Substitutions in a minibinder against 3-deoxy-manno-octulosonate cytidylyltransferase

The target was 3-deoxy-manno-octulosonate cytidylyltransferase from Bacteroidota.

Target sequence, possibly a single domain: MKVLTIIPTKLDSKRLKNKNIRDLKGKPMFLHSVDYAKQSKHDVDILVSTESDVVINLCKDNSVPYIVRSKNLCGDVEVVDVYLDVINQVKKEYDLVVCLQPDNPNRSHSFDECINYMIENNYDDLITVNPTYKRSGSVRIFKYNYLKLGQVSKRLGCIKDNATDIHYEEDLNNIKL

Starting binder sequence: QKLSAARLRRRERLFEEFFEAMMEFREEEGPGASPKAFEAYLYENFEDYDDEEDIPEFLQVYIQLQ

Modelled complex:
Amino acid sequence: MKVLTIIPTKLDSKRLKNKNIRDLKGKPMFLHSVDYAKQSKHDVDILVSTESDVVINLCKDNSVPYIVRSKNLCGDVEVVDVYLDVINQVKKEYDLVVCLQPDNPNRSHSFDECINYMIENNYDDLITVNPTYKRSGSVRIFKYNYLKLGQVSKRLGCIKDNATDIHYEEDLNNIKL
Amino acid sequence: QKLSAARLRRRERLFEEFFEAMMEFREEEGPGASPKAFEAYLYENFEDYDDEEDIPEFLQVYIQLQ
């Protein structure tokens, strides 16, 4: 099972300045999602997608692979366009694509628990919701060909995950890792 | 590629509408409300969903979360 993990890490954030690089328990927020994916027992390629030289330098300093976003994706765009940009730039084929939003850093399910749930149920697309059943960016998993080809999914799966969705300064202060 | 992106964007918008609808339904009817009642709610409130495939898929998600 070959897995691509995409961590979309833009620097501009409307509600919390430079949110994805804010310090969280001694490291930039987005690196918690990198470390989450690194715990996998699967064959996982991890790519941070960013437009920011600051994020690129952090990736270099931490030996994290990254990909530079196409110029038309540097603003306020649909997150699926970022996923497709990464897919179009990589030269490898995959079985699964996992997408992790940096602002959901304290996931309650492990990376491999989510992957195993996806595989065991043969879902095409797997999403997470928070405890109030609001959709969250904690984990998203696609079959690679579903995402790349834009096929209509017949098999949507869902997991309830307790990750905090960080929007404001107080969320940083209150979060439990 | 262009076609793929447009379909995925539409799907993301449908997901947002679905999860907002589910949250509202659960607030109004309670967490134990039947899947059949939720199905009726979706038909009443999803004007853009005339695709037979969308509602059955969303109903399965509702059942998974009960």

Nothing was measured in the lab: every structure was predicted, and each effect was judged from a computed assessment of the interface.

1. Phe15→Ile, in the binder's first helix, had a large positive predicted effect. Phenylalanine had rested against target Arg135 and Leu156, whereas isoleucine kept only Leu156. Binder Phe58 also reached Leu156, while binder Val61 left target Cys158 and binder Gln64 lost its hydrogen bond to the Leu156 backbone. A smaller hydrophobic side chain may have let the helices settle better around that leucine. This variant became the working design.

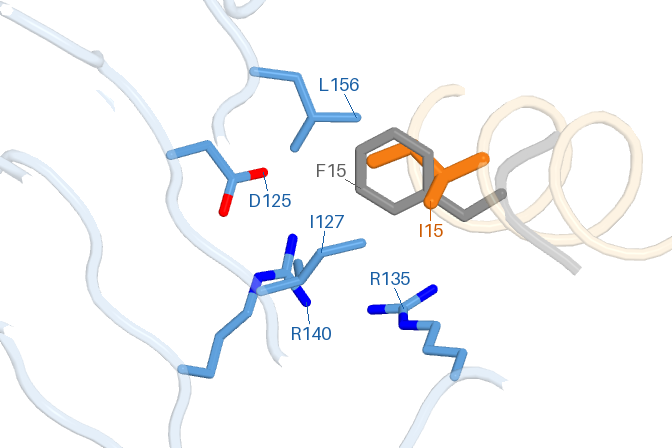
Phe15→Ile near target Arg135 and Leu156, with the old side chain in gray, the new one in orange and target residues in blue. Here and below, any dashes link polar atoms that lie close in one sampled model; the description keeps to bonds found in a majority of the models.

2. Leu65→Arg, in the third helix, was computed to be unfavorable. Like leucine, arginine touched target Tyr133 and Cys158 and hydrogen-bonded to Tyr133 through its backbone, so the local contacts did not explain the result. Further along the interface, binder Glu57 lost its hydrogen bond and packing with target Leu156, suggesting that the long, charged side chain disturbed the seating of the helix. Leu65 was kept.

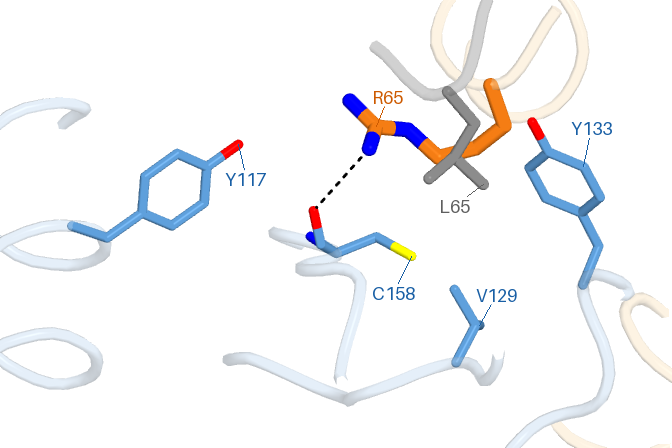
Leu65→Arg with target Val129, Tyr133 and Cys158.

3. Glu12→Met, in the first helix, was predicted to be deleterious. Methionine preserved the contact with target Val80 but could not replace the glutamate's salt bridges to target Arg135 and Arg140. Their loss probably outweighed any relief from removing a negative charge near target Asp125. Binder Glu57 and Phe58 also came away from target Leu156, and the substitution was dropped.

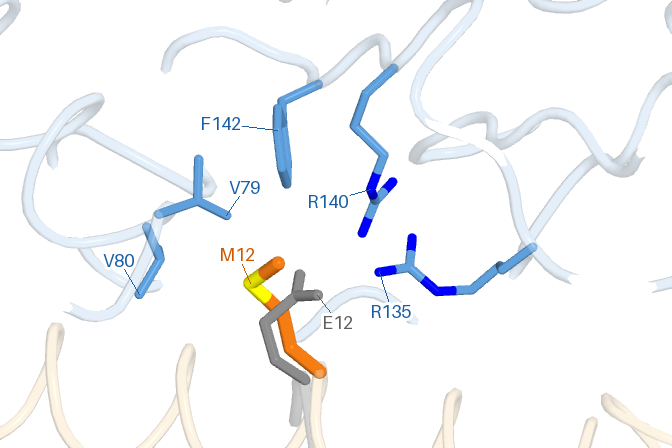
Glu12→Met with target Val80, Arg135 and Arg140.

4. For Glu12→Val, the predicted effect was negative. Valine likewise stayed against target Val80 and gave up the salt bridges to Arg135 and Arg140. A flexible hydrophobic residue and a short, branched one had now fared alike, which pointed to the carboxylate as the useful feature. The working design retained Glu12.

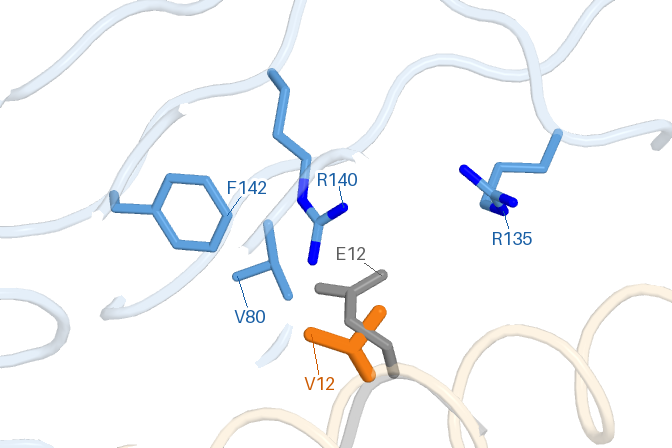
Glu12→Val beside target Val80, Arg135, Arg140 and Phe142.

5. Leu65→Ala, near the binder's C-terminus, was predicted to be neutral. Alanine still touched target Tyr133 and kept the backbone hydrogen bond to it, but no longer reached Cys158. Binder Gln64 lost its hydrogen bond to the Cys158 backbone, while binder Phe19 gained contact with target Leu156. Together with step 2, this suggested that position 65 tolerated a loss of bulk more readily than a long, charged side chain. The change was not carried forward.

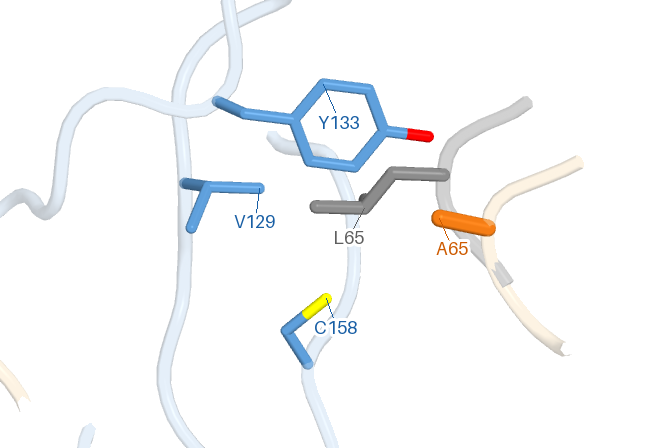
Leu65→Ala with target Val129, Tyr133 and Cys158.

6. Val61→Ala, in the third helix, made no clear computed difference. Valine had leaned on target Leu156, whereas alanine only grazed Leu156 and Cys158. Binder Leu65 gained a backbone hydrogen bond to target Lys160. With other binder residues still covering Leu156, the valine's share may have been dispensable. The working design stayed as it was.

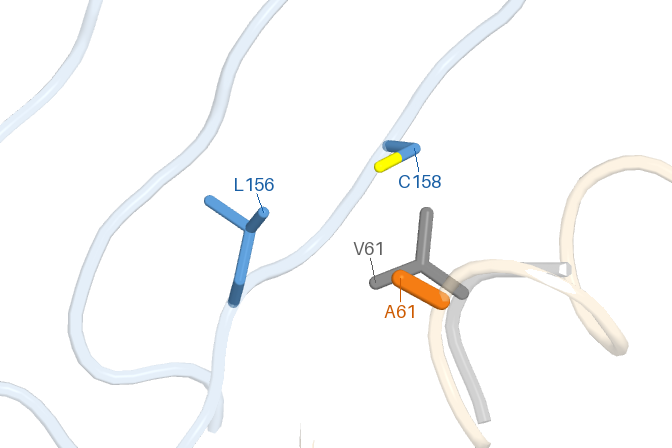
Val61→Ala next to target Leu156 and Cys158.

7. The predicted effect of Ser4→Ala, early in the first helix, was neutral. Either residue made only glancing contact with target Lys148, Leu149 and Gly150, so the hydroxyl apparently had little to do there. A salt bridge appeared between binder Glu53 and target Lys154 without an overall gain. Ser4 remained.

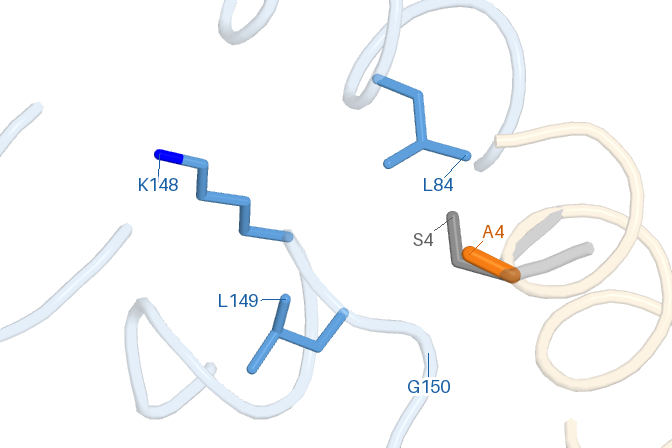
Ser4→Ala near target Lys148, Leu149 and Gly150.

8. Leu8→Ser, in the first helix, was computed to be neither favorable nor unfavorable. Leucine had lain against target Val80, Leu84, Leu147 and Gly150, of which serine kept only Val80. Meanwhile, binder Ser4 and Arg7 formed hydrogen bonds to the target backbone at Lys148 and Leu149, respectively. These may have offset the lost hydrophobic packing. Leu8 was retained.

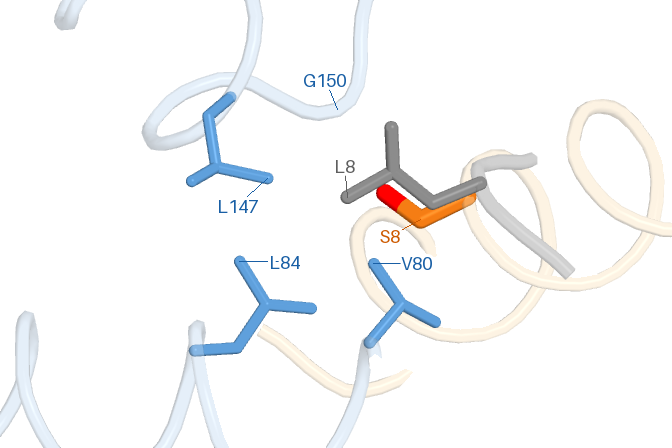
Leu8→Ser with target Val80, Leu84, Leu147 and Gly150.

9. Ala5→Ser, near the start of the first helix, was predicted to be neutral. Alanine had only brushed target Asp81 and Leu84, while serine hydrogen-bonded to Asp81. The salt bridge from binder Glu53 to target Lys154 also appeared again. A hydrogen bond at the rim of an interface competes with water, which may be why this one added little. The substitution was not adopted.

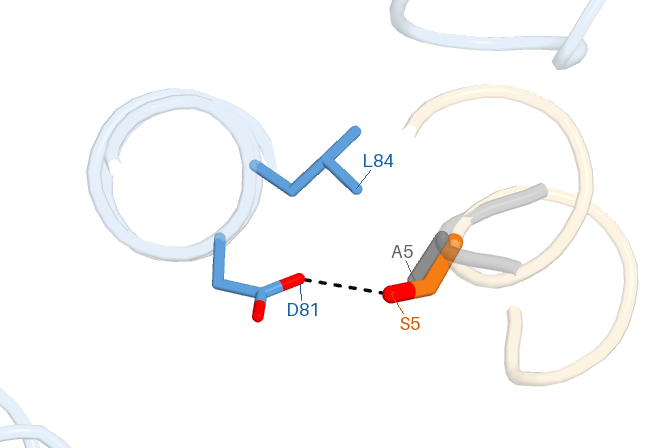
Ala5→Ser beside target Asp81 and Leu84.

10. Gln1→Leu, in the loop at the binder's N-terminus, left the prediction essentially unchanged. Glutamine had scarcely met target Asn88 and Lys148, and leucine settled against Asn88. A terminal hydrophobic side chain on a polar partner probably offered little useful burial. The working design kept Gln1.

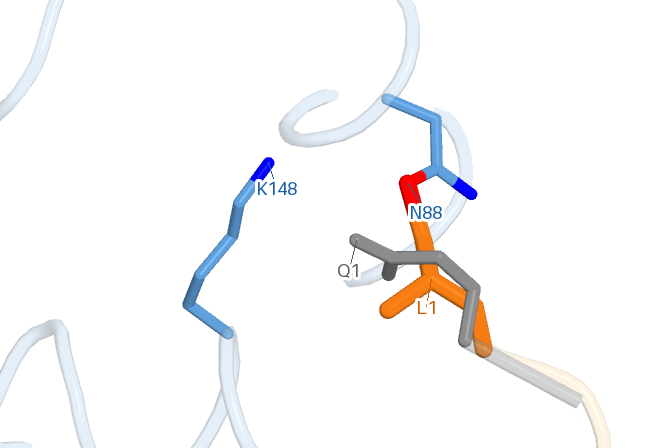
Gln1→Leu with target Asn88 and Lys148.

11. Arg11→Leu, in the first helix, had a negative predicted effect. Arginine had hydrogen-bonded to target Ser153, whereas leucine made only marginal contact with Tyr146. Binder Leu8 also lost contact with target Gly150, and binder Glu57 with target Leu156. The site seemed to call for arginine's reach or its polar tip, neither of which leucine could supply. Arg11 stayed.

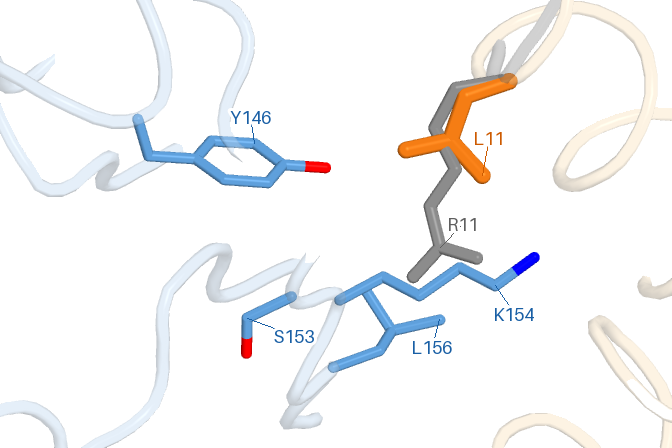
Arg11→Leu near target Tyr146, Ser153 and Lys154.

12. Gln64→Lys, in the third helix, was predicted to be beneficial. Glutamine had hydrogen-bonded to target Tyr123 and the backbone of Cys158, while lysine only skimmed Asn121 and Tyr123, so its own contacts did not account for the gain. Elsewhere, binder Arg7 bonded to the backbone of target Leu149, binder Leu8 traded target Gly150 for Val152, and binder Phe18 reached target Leu156. The benefit may have come from this adjustment of the first helix. Lys64 joined Ile15 in the working design.

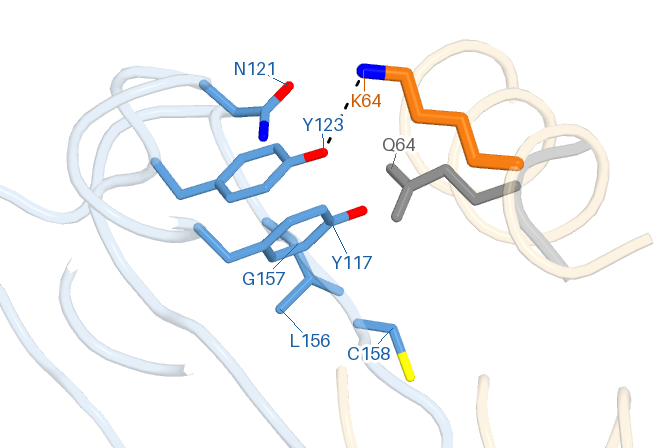
Gln64→Lys with target Asn121, Tyr123 and Cys158.

13. For Gln60→Ser, in the third helix, the computed effect was neutral. Neither side chain consistently reached the target, which probably explained the indifference. Binder Leu65 lost contact with target Val129 at no evident cost. Gln60 was left in place.

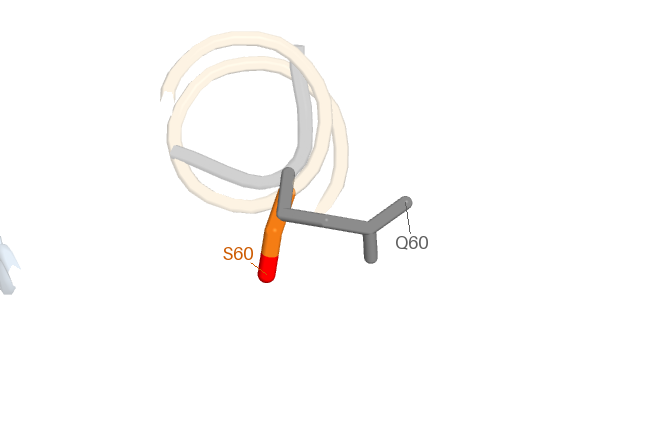
Gln60→Ser, with no target residue near enough to be drawn.

14. Arg11→Gly, in the first helix, was computed to be strongly unfavorable. In the current working design, arginine lay against target Val152, despite the nearby positive charge of Lys154, and glycine hardly reached that valine. Binder Arg7 lost its hydrogen bonds to the target backbone at Leu149 and Gly150, and binder Leu8 left Val152. New contacts from binder Ser4, Arg7 and Ile15 did not compensate. As in step 11, arginine's reach appeared to matter, and glycine may also have weakened the helix. The substitution was discarded.

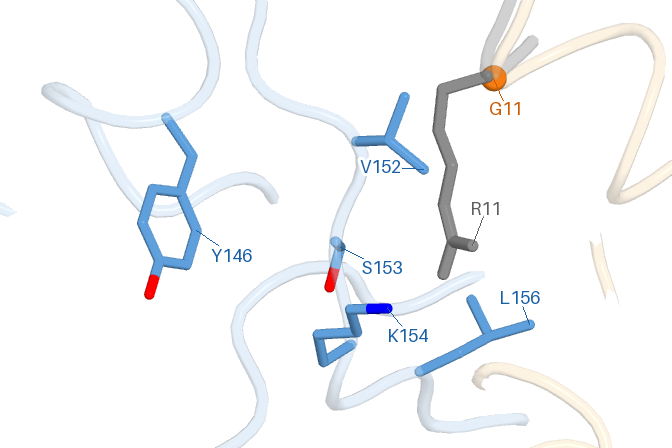
Arg11→Gly with target Val152, Ser153 and Lys154.

15. Pro31→Glu, in a binder loop, had no appreciable predicted effect. Neither proline nor glutamate made lasting contact with the target, so the added charge was probably too remote to matter. Binder Leu8 picked up a contact with target Val80, but the working design was not replaced.

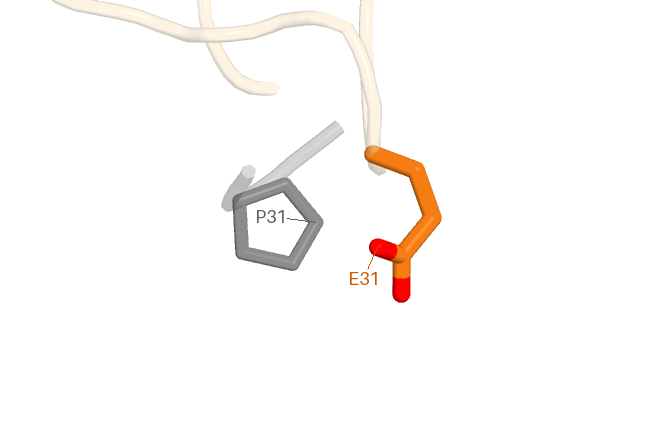
Pro31→Glu, with the old binder overlaid on the new pose and no target residue close enough to show.

16. Phe58→Asp, in the third helix, was predicted to be highly deleterious. Phenylalanine had rested on target Leu156, and aspartate touched both Leu156 and Tyr123, but a carboxylate is a poor partner for leucine. The first helix was affected too, with binder Arg7 losing its hydrogen bonds to the target backbone at Leu149 and Gly150. Putting a charge into a hydrophobic cluster plausibly upset the way the whole binder sat. Phe58 was kept.

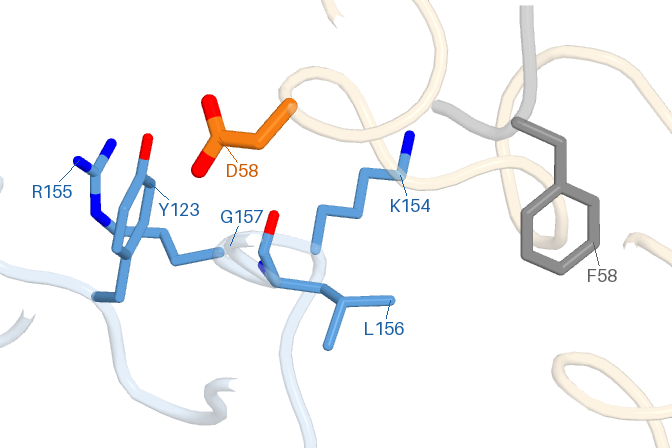
Phe58→Asp near target Tyr123 and Leu156, with the old binder overlaid on the new pose.

17. Phe19→Leu, in the first helix, was computed to be neutral. The ring had spanned target Ile127, Val129, Arg135 and Cys158, and leucine retained only Val129 and Arg135. Among other shifts, binder Arg11 exchanged its contact with target Val152 for a salt bridge to Asp125. A smaller hydrophobic residue seemed adequate here, perhaps helped by that rearrangement. Phe19 remained in the working design.

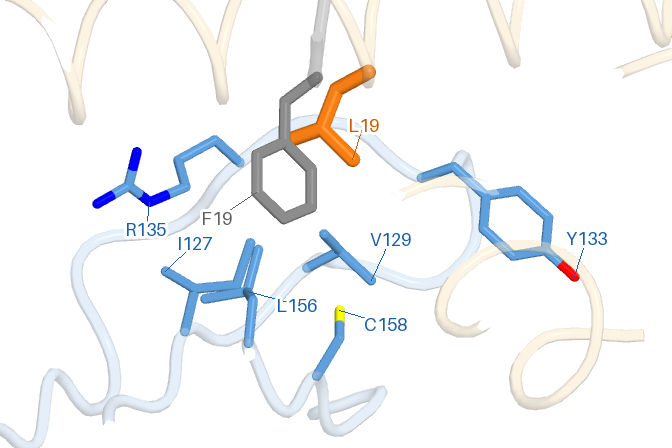
Phe19→Leu with target Ile127, Val129, Arg135 and Cys158.

The best design overall was the one from step 12, carrying Phe15→Ile and Gln64→Lys. Its interface was predicted with confidence and computed to be far more favorable than that of the starting binder.

Final binder sequence: QKLSAARLRRRERLIEEFFEAMMEFREEEGPGASPKAFEAYLYENFEDYDDEEDIPEFLQVYIKLQ

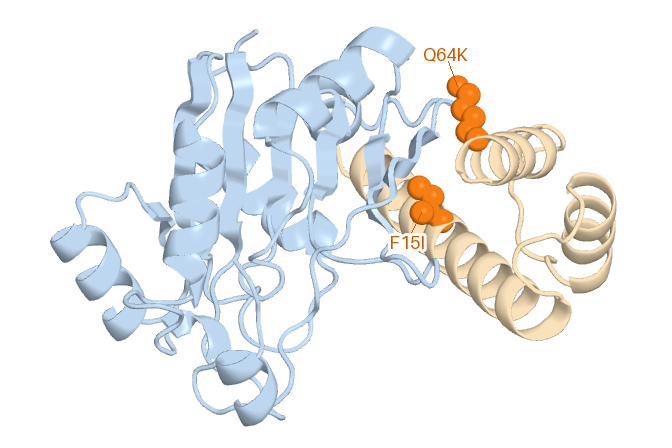
The whole final complex, with the target in pale blue, the binder in pale orange and the substituted side chains, Ile15 and Lys64, as orange spheres.

For this target, the predictions favored a hydrophobic cluster around target Leu156, supplied by binder Ile15, Phe18, Phe58 and Val61, with binder Glu57 hydrogen-bonding to the target backbone there. Position 15 did much better with a compact, branched side chain than with phenylalanine. The predictions also favored an acidic residue at binder position 12, facing target Arg135 and Arg140, and arginine at position 11, reaching the target loop around Val152 and Ser153. Lysine was preferred to glutamine at position 64, possibly for indirect reasons.

Binder Leu8, Phe19, Val61 and Leu65 added hydrophobic contact, but each could be made smaller on its own with little predicted change, and the substitutions at peripheral positions 1, 4, 5, 31 and 60 gained nothing clear. The predictions argued against replacing Glu12 with a hydrophobic residue, trading Arg11 for a shorter nonpolar one, and introducing aspartate at position 58 or arginine at position 65.